Engineer: A tyrosine on the target lies just past a short helix, tucked against the CDR2 of our nanobody. The target is a Cytophagales transposase, possibly just one domain: MFDGASFPKALDEQTFESWLENGRHSRIPFNFLLILWDDIEGEYEPVYVSEREEIHKYDRYTNTPGRQLLVAAYDLYSESRLV

The starting nanobody is: QVQLQESGGGLVQAGGSLTLSCAVSGLISSIKLMGWFRQAPGKEREFVAAINLLVGDTYYTDSVKGRFTISRDNAKNTVFLQMNSLKPEDTAVYYCAANRGLNIIRLVVRNEADYWGQGTQVTVSS

Backbone model:
């Protein structure tokens, strides 16, 4: 399911798992984990959303002015990759 | 760096309304999340509301949903907290907070912010 090496600047599996756990145990009921690349800070960042429609707000066309790129999106509980 | 200055606090009767403002200055382009926290006497500081400045999504603690609204004025680099239907249990010092990253869990669940304001007192009398 998760393959950190498939990310251009490799993502650590332990970090990914902690992001899943944090989202699953949030008192805000999130359903999706998005992984963005922050070109300014040179790191991946998690973003949590509740609705599937919110994912497209973060694709590169929606975020053109910023330096954040949507790299992946996962169902938070099944770990199915959606992007 | 980044400076946050709250304003708009005061004394209000129960059922009343109040608007808090947080002016952001300094390296404001680095800020991606902003939020409001509050701390009542004898309690730990708790999350109230947050906004994702990249896409505009908002988040609220359960006790304020439907009564409080977080918003922003992009032209003025200001974030607001509109507080309606105020209750005595809303009495607290309200703090503005800001993060350079998009990880909302860090702000909302772990109460971790890169920058904090000085706080503004809100007192709701019965």
């Amino acid at each position: 399911m998760f393959d950190g090496a498939s990310f251009p600047k490799a993502l650590d599996e332990q970090t990914f798992e902690s992001w899943l756990e944090n989202g699953r145990h949030s008192r805000i009921p999130f359903n999706f984990l998005l992984i963005l690349w922050d070109d300014i800070e040179g790191e991946y960042e998690p973003v949590y959303v509740s609705e599937r429609e919110e994912i497209h707000k973060y694709d590169r066309y929606t975020n053109t002015p910023g330096r954040q790129l949507l790299v992946a999106a996962y169902d938070l509980y099944s770990e199915s990759r959606l992007v | 760096q980044v400076q946050l200055q709250e304003s708009g606090g005061g004394l209000v009767q129960a059922g009343g309304s109040l608007t808090l403002s947080c002016a952001v200055s300094g390296l404001i382009s680095s800020i991606k999340l902003m939020g409001w926290f509050r701390q009542a006497p004898g309690k730990e500081r708790e999350f109230v509301a947050a906004i994702n400045l990249l896409v505009g999504d908002t988040y609220y603690t359960d006790s304020v949903k439907g009564r409080f609204t977080i918003s922003r004025d992009n032209a003025k680099n200001t974030v607001f907290l509109q507080m309606n239907s105020l209750k005595p249990e809303d009495t607290a010092v309200y703090y503005c907070a800001a993060n350079r990253g998009l990880n909302i869990i860090r702000l909302v669940v772990r109460n971790e912010a890169d920058y904090w304001g000085q706080g503004t007192q809100v007192t709701v009398s019965s």

Analyst: That is the target's Y58, with each chain numbered sequentially. CDR3 covers a neighboring strand and loop. All structures and binding outcomes here are computed by a model, and none is measured.

Engineer: The first step pairs G101W with N103Q in CDR3. How does affinity compare?

Analyst: It is predicted to be lower. Tryptophan only grazes the target's E45, as glycine does, and glutamine keeps asparagine's contact with target P46. Binder L54 picks up target Q68, so the contacts don't explain the drop.

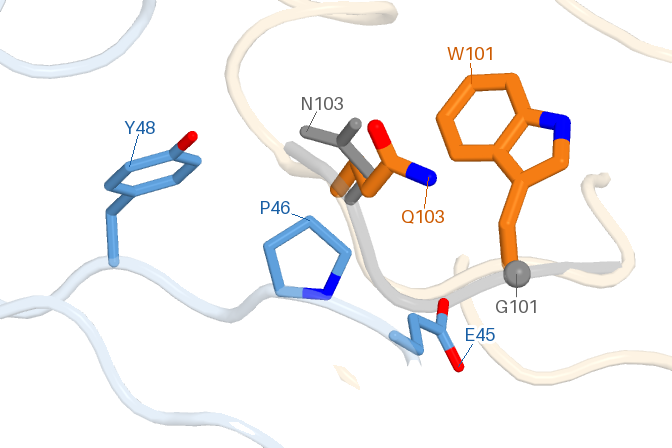
G101W and N103Q near target E45, P46 and Y48, with old side chains gray, new ones orange and target residues blue. In every panel, a dashed line is a polar contact in that particular model; the text follows the consensus of the predictions, so the two can differ.

Engineer: Does V108Y, also in CDR3, count as a gain of binding?

Analyst: No, it is modelled as neutral. Tyrosine keeps valine's contact with target I28 and reaches R27, while binder I104 leaves target Y48. There seems to be room for a ring, but no reward.

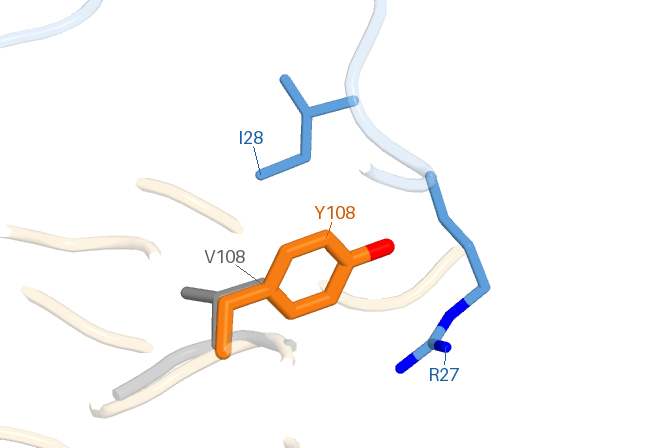
V108Y beside target R27 and I28.

Engineer: Is V55D in CDR2 likely to make it stickier?

Analyst: No, far less sticky, by prediction. Valine rests against target K57 and Y58, and with aspartate the model cannot place the binder reliably. Covering a charge there is probably costly.

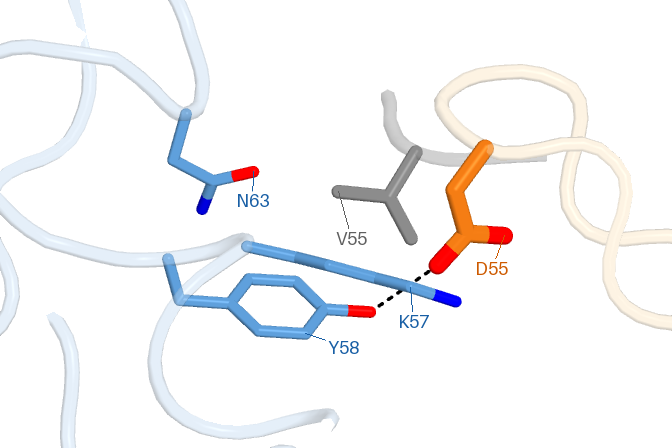
V55D with target K57, Y58 and N63.

Engineer: Suppose only I104M changes, in CDR3. What happens to affinity?

Analyst: Predicted affinity falls. Isoleucine touches target F30 and Y48, methionine only F30, and binder K32 loses its salt bridge to target E45. A compact, branched side chain may fit these rings better.

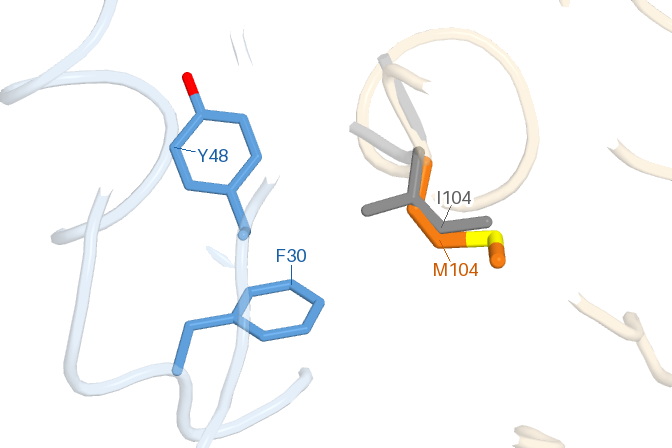
I104M beside target F30 and Y48.

Engineer: Do L54S and R110K together gain binding?

Analyst: No, they are predicted to lose it. Serine gives up leucine's packing on target Y58, while lysine, like arginine, only brushes target N22. The lost hydrophobic contact is the likelier cause, though it isn't isolated.

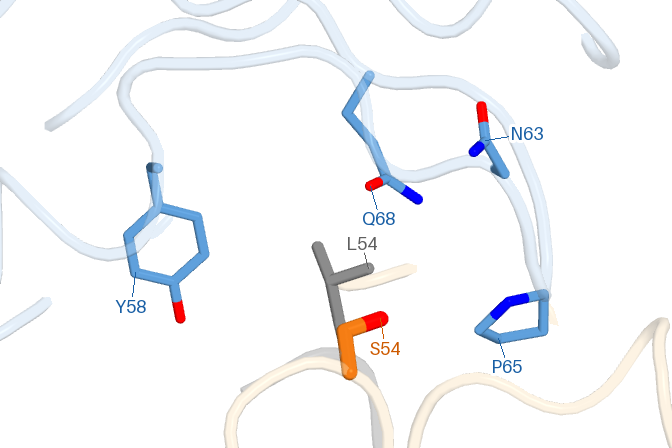
L54S near target Y58, N63, P65 and Q68.

Engineer: Would L54Y with L102H stick better?

Analyst: It is expected to stick less well, and no trustworthy pose emerges. In the current lead, L54 meets target Y58, while L102 lies on target V47 and hydrogen-bonds to E45 through the backbone. Either replacement could be responsible.

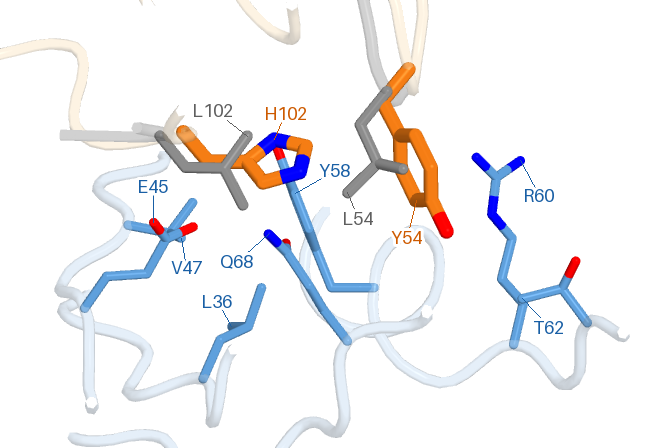
L54Y and L102H among target L36, E45, V47, Y58 and nearby residues.

Engineer: How does a version with Y59H and V109A compare?

Analyst: Computed affinity is comparable. Histidine preserves the CDR2 tyrosine's packing on target F30. Alanine drops valine's contact with target S26, which apparently contributes little.

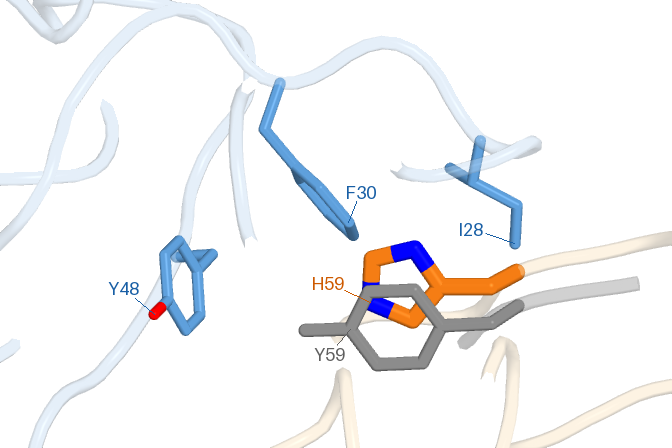
Y59H with target I28, F30 and Y48.

Engineer: Is I105Y plus R110I a gain-of-binding variant?

Analyst: No, the model predicts a loss and leaves the pose uncertain. I105 nestles among target N22, F30 and Y48, whereas R110 hardly reaches N22. Tyrosine may be too large for that space, but the mutations can't be separated.

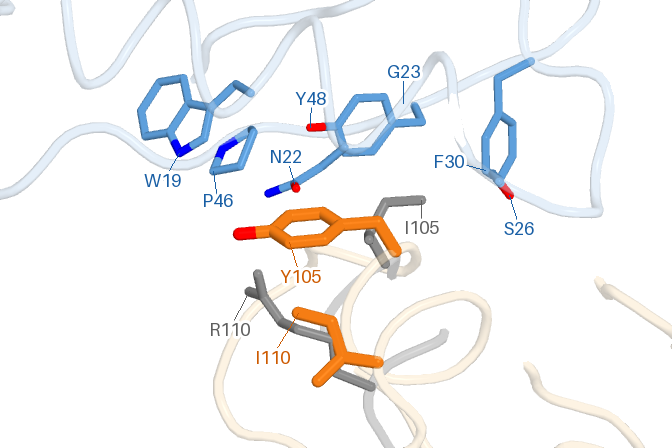
I105Y and R110I near target N22, F30, Y48 and their neighbors.

Engineer: Is G101K likely to be stickier?

Analyst: Yes, it is predicted to be, and it becomes the current lead. Where glycine only skims target E45, lysine forms a salt bridge with E43. Binder D57 also gains contact with target Y58 and L54 with Q68, though I105 leaves target F30. A positive charge plausibly suits this acidic stretch.

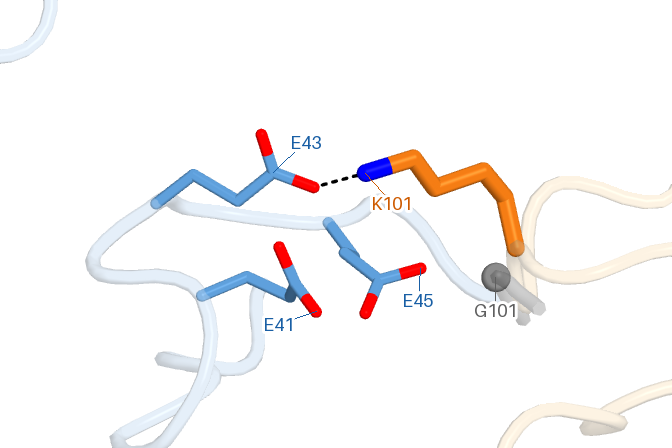
G101K facing target E41, E43 and E45.

Engineer: Now add V55T and V109D. Where does affinity go?

Analyst: Higher, in the prediction, so both join the current lead. Threonine, shaped like valine, stays on target K57 and Y58 but lets go of Y61. Aspartate adds hydrogen bonds to target S26 and the backbone of R27. Binder K32 loses its salt bridges, while K101 gains one to target D38 and R110 bonds to target N22. The new hydrogen bonds may explain the gain, but neither mutation is tested alone.

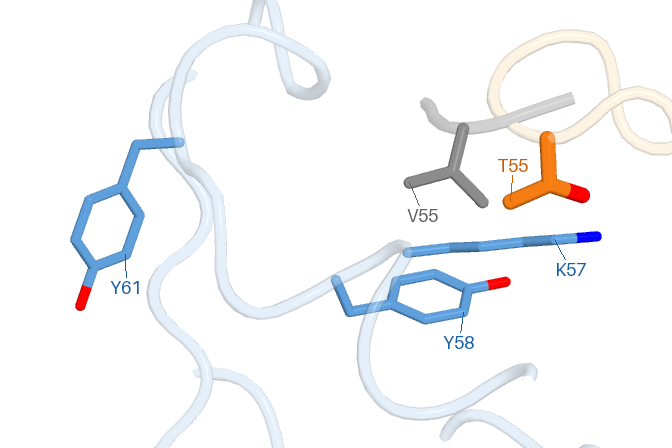
V55T against target K57, Y58 and Y61.

Engineer: Does S30T in CDR1 gain anything?

Analyst: No, predicted binding is neutral. Neither serine nor threonine keeps in touch with the target.

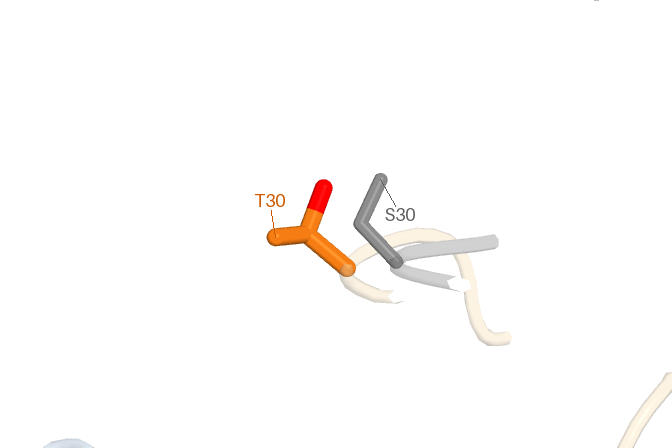
S30T, with no target residue close enough to draw.

Engineer: Would D57S in CDR2 make it stickier?

Analyst: The model expects no real change. Aspartate forms a salt bridge with target K57 but also sits near the negative E54. Serine scarcely reaches either, so losing the attraction and the repulsion may cancel out.

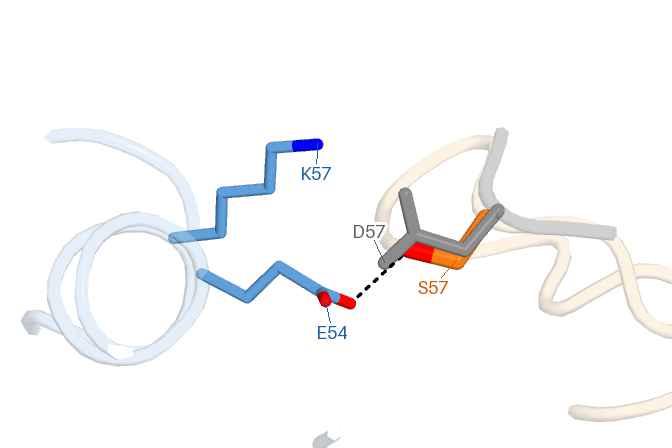
D57S near target E54 and K57.

Engineer: How does affinity compare with D57E and I104F?

Analyst: It is predicted to be far lower. Glutamate loses the bridge to target K57 and presses on the like-charged E54. Phenylalanine keeps target F30 but loses Y48. Both could hurt, and a new salt bridge from binder D109 to target R27 doesn't make up for them.

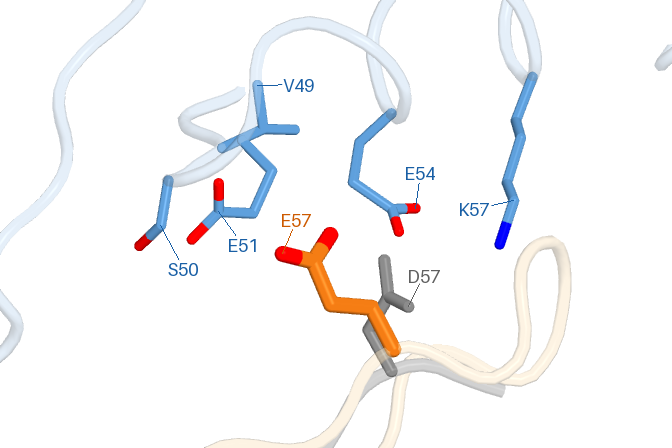
D57E beside target E51, E54, K57 and nearby residues.

Engineer: Should L107I in CDR3 count as a gain?

Analyst: No, it is computed to be neutral. Neither isomer makes a lasting contact with the target.

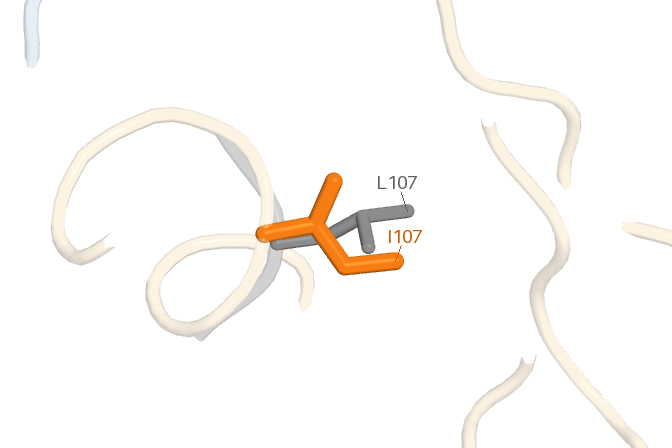
L107I, with no target residue within drawing range.

Engineer: Is N52D in CDR2 likely to stick better?

Analyst: No, it is predicted to be less sticky. Both side chains hydrogen-bond to target Y58, so the contacts give no reason. The added charge may be unwelcome at the interface.

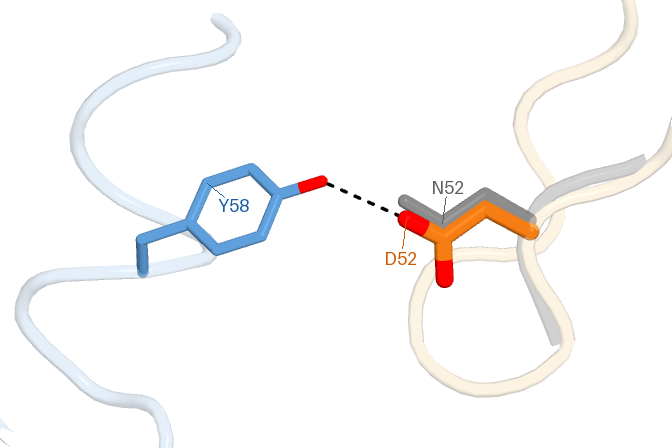
N52D beside target Y58.

Engineer: What do D57F and N99D do to affinity?

Analyst: They raise it in the model, and both enter the current lead. Phenylalanine trades aspartate's mixed charge interactions for packing along target E51, E53, E54 and K57. Binder T55 and Y59 now hydrogen-bond to target E54, although a few contacts go, including K101's bridge to target D38. Binder position 99 stays off the target, so the ring is the likelier contributor. Since serine alone makes no predicted difference, removing the charge probably isn't enough.

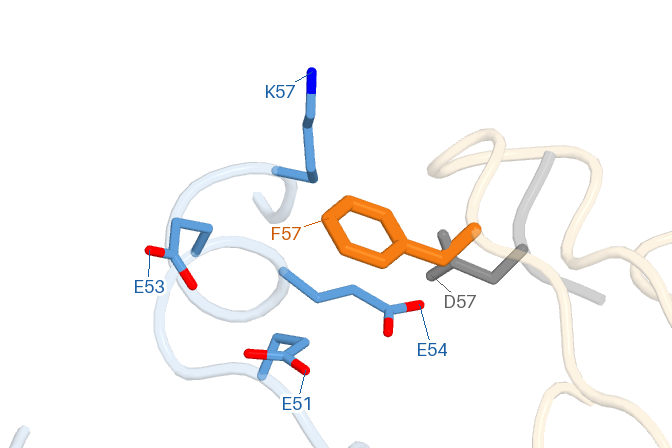
D57F along target E51, E53, E54 and K57.

Engineer: Do N103K and I104R gain binding?

Analyst: No, the predicted loss is large, with no dependable pose. In the current lead, N103 has a backbone hydrogen bond to target E45 and lies on P46 and Y48, and I104 covers target F30. Long, charged side chains probably suit this nonpolar patch poorly.

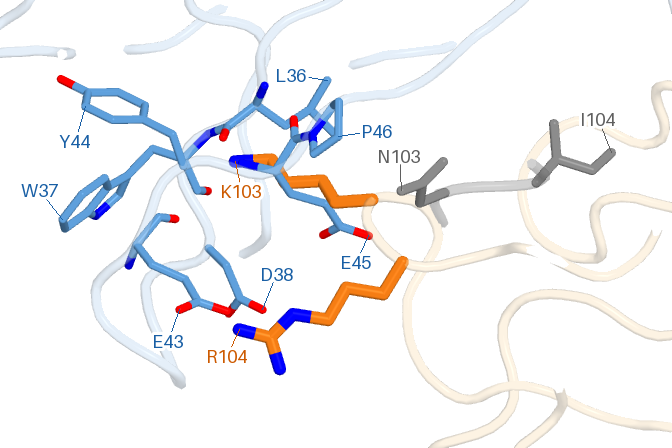
N103K and I104R laid onto the earlier design's pose, near target E43, Y44, E45, P46 and their neighbors.

Engineer: Would L54Y with I105V be stickier?

Analyst: It is expected to be about the same. Tyrosine keeps target Y58, adds K57 and Y61, and hydrogen-bonds to the K57 backbone. Valine keeps target Y48 but loses N22 and F30, so the mutations may offset each other. Tyrosine can evidently fit here, which casts suspicion on L102H in the earlier pairing, though the background differs.

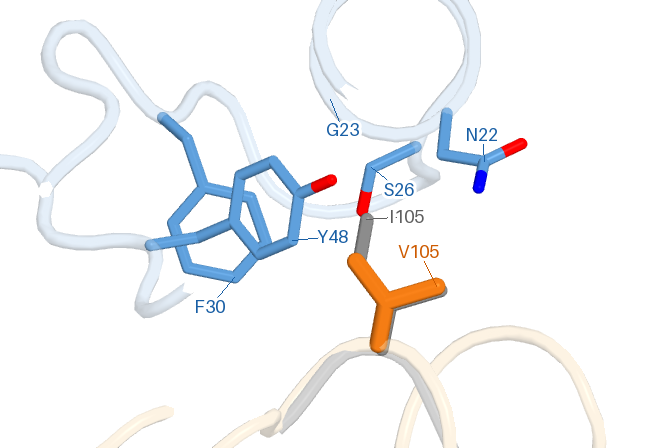
I105V near target N22, G23, S26, F30 and Y48.

Engineer: Which design comes out best overall?

Analyst: The one carrying V55T, D57F, N99D, G101K and V109D. It has a confidently modelled interface and is predicted to bind far better than the start: QVQLQESGGGLVQAGGSLTLSCAVSGLISSIKLMGWFRQAPGKEREFVAAINLLTGFTYYTDSVKGRFTISRDNAKNTVFLQMNSLKPEDTAVYYCAADRKLNIIRLVDRNEADYWGQGTQVTVSS

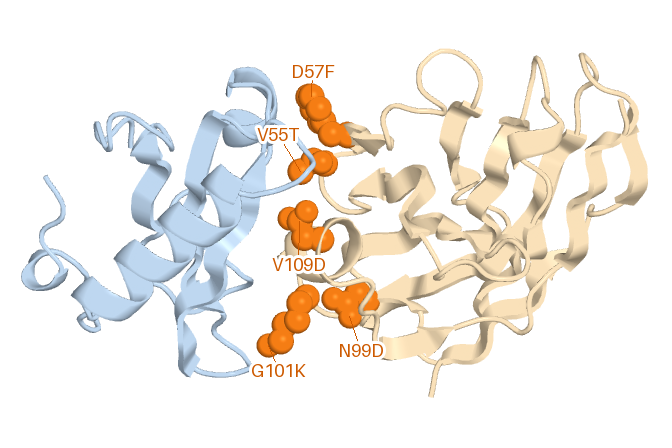
The whole final complex, with the target pale blue, the binder pale orange and side chains that differ from the start as orange spheres.

Engineer: So what does this target want from a binder?

Analyst: In CDR2, the predictions favor neutral asparagine at 52, a sizeable hydrophobic residue at 54 and a small uncharged one at 55, all around target Y58. They also favor an aromatic ring at binder 57, lying along the target's helix.

In CDR3, they favor lysine at 101 facing target E43, with L102 and N103 holding backbone bonds to target E45. Isoleucines at 104 and 105 suit the patch around target F30 and Y48, and aspartate at 109 suits target S26 and R27.

They disfavor aspartate at binder 52 or 55 and methionine at 104. On the weaker evidence of paired mutations, also avoid serine at 54, glutamate at 57, histidine at 102, positive charges at 103 and 104, and bulky rings at 104 or 105.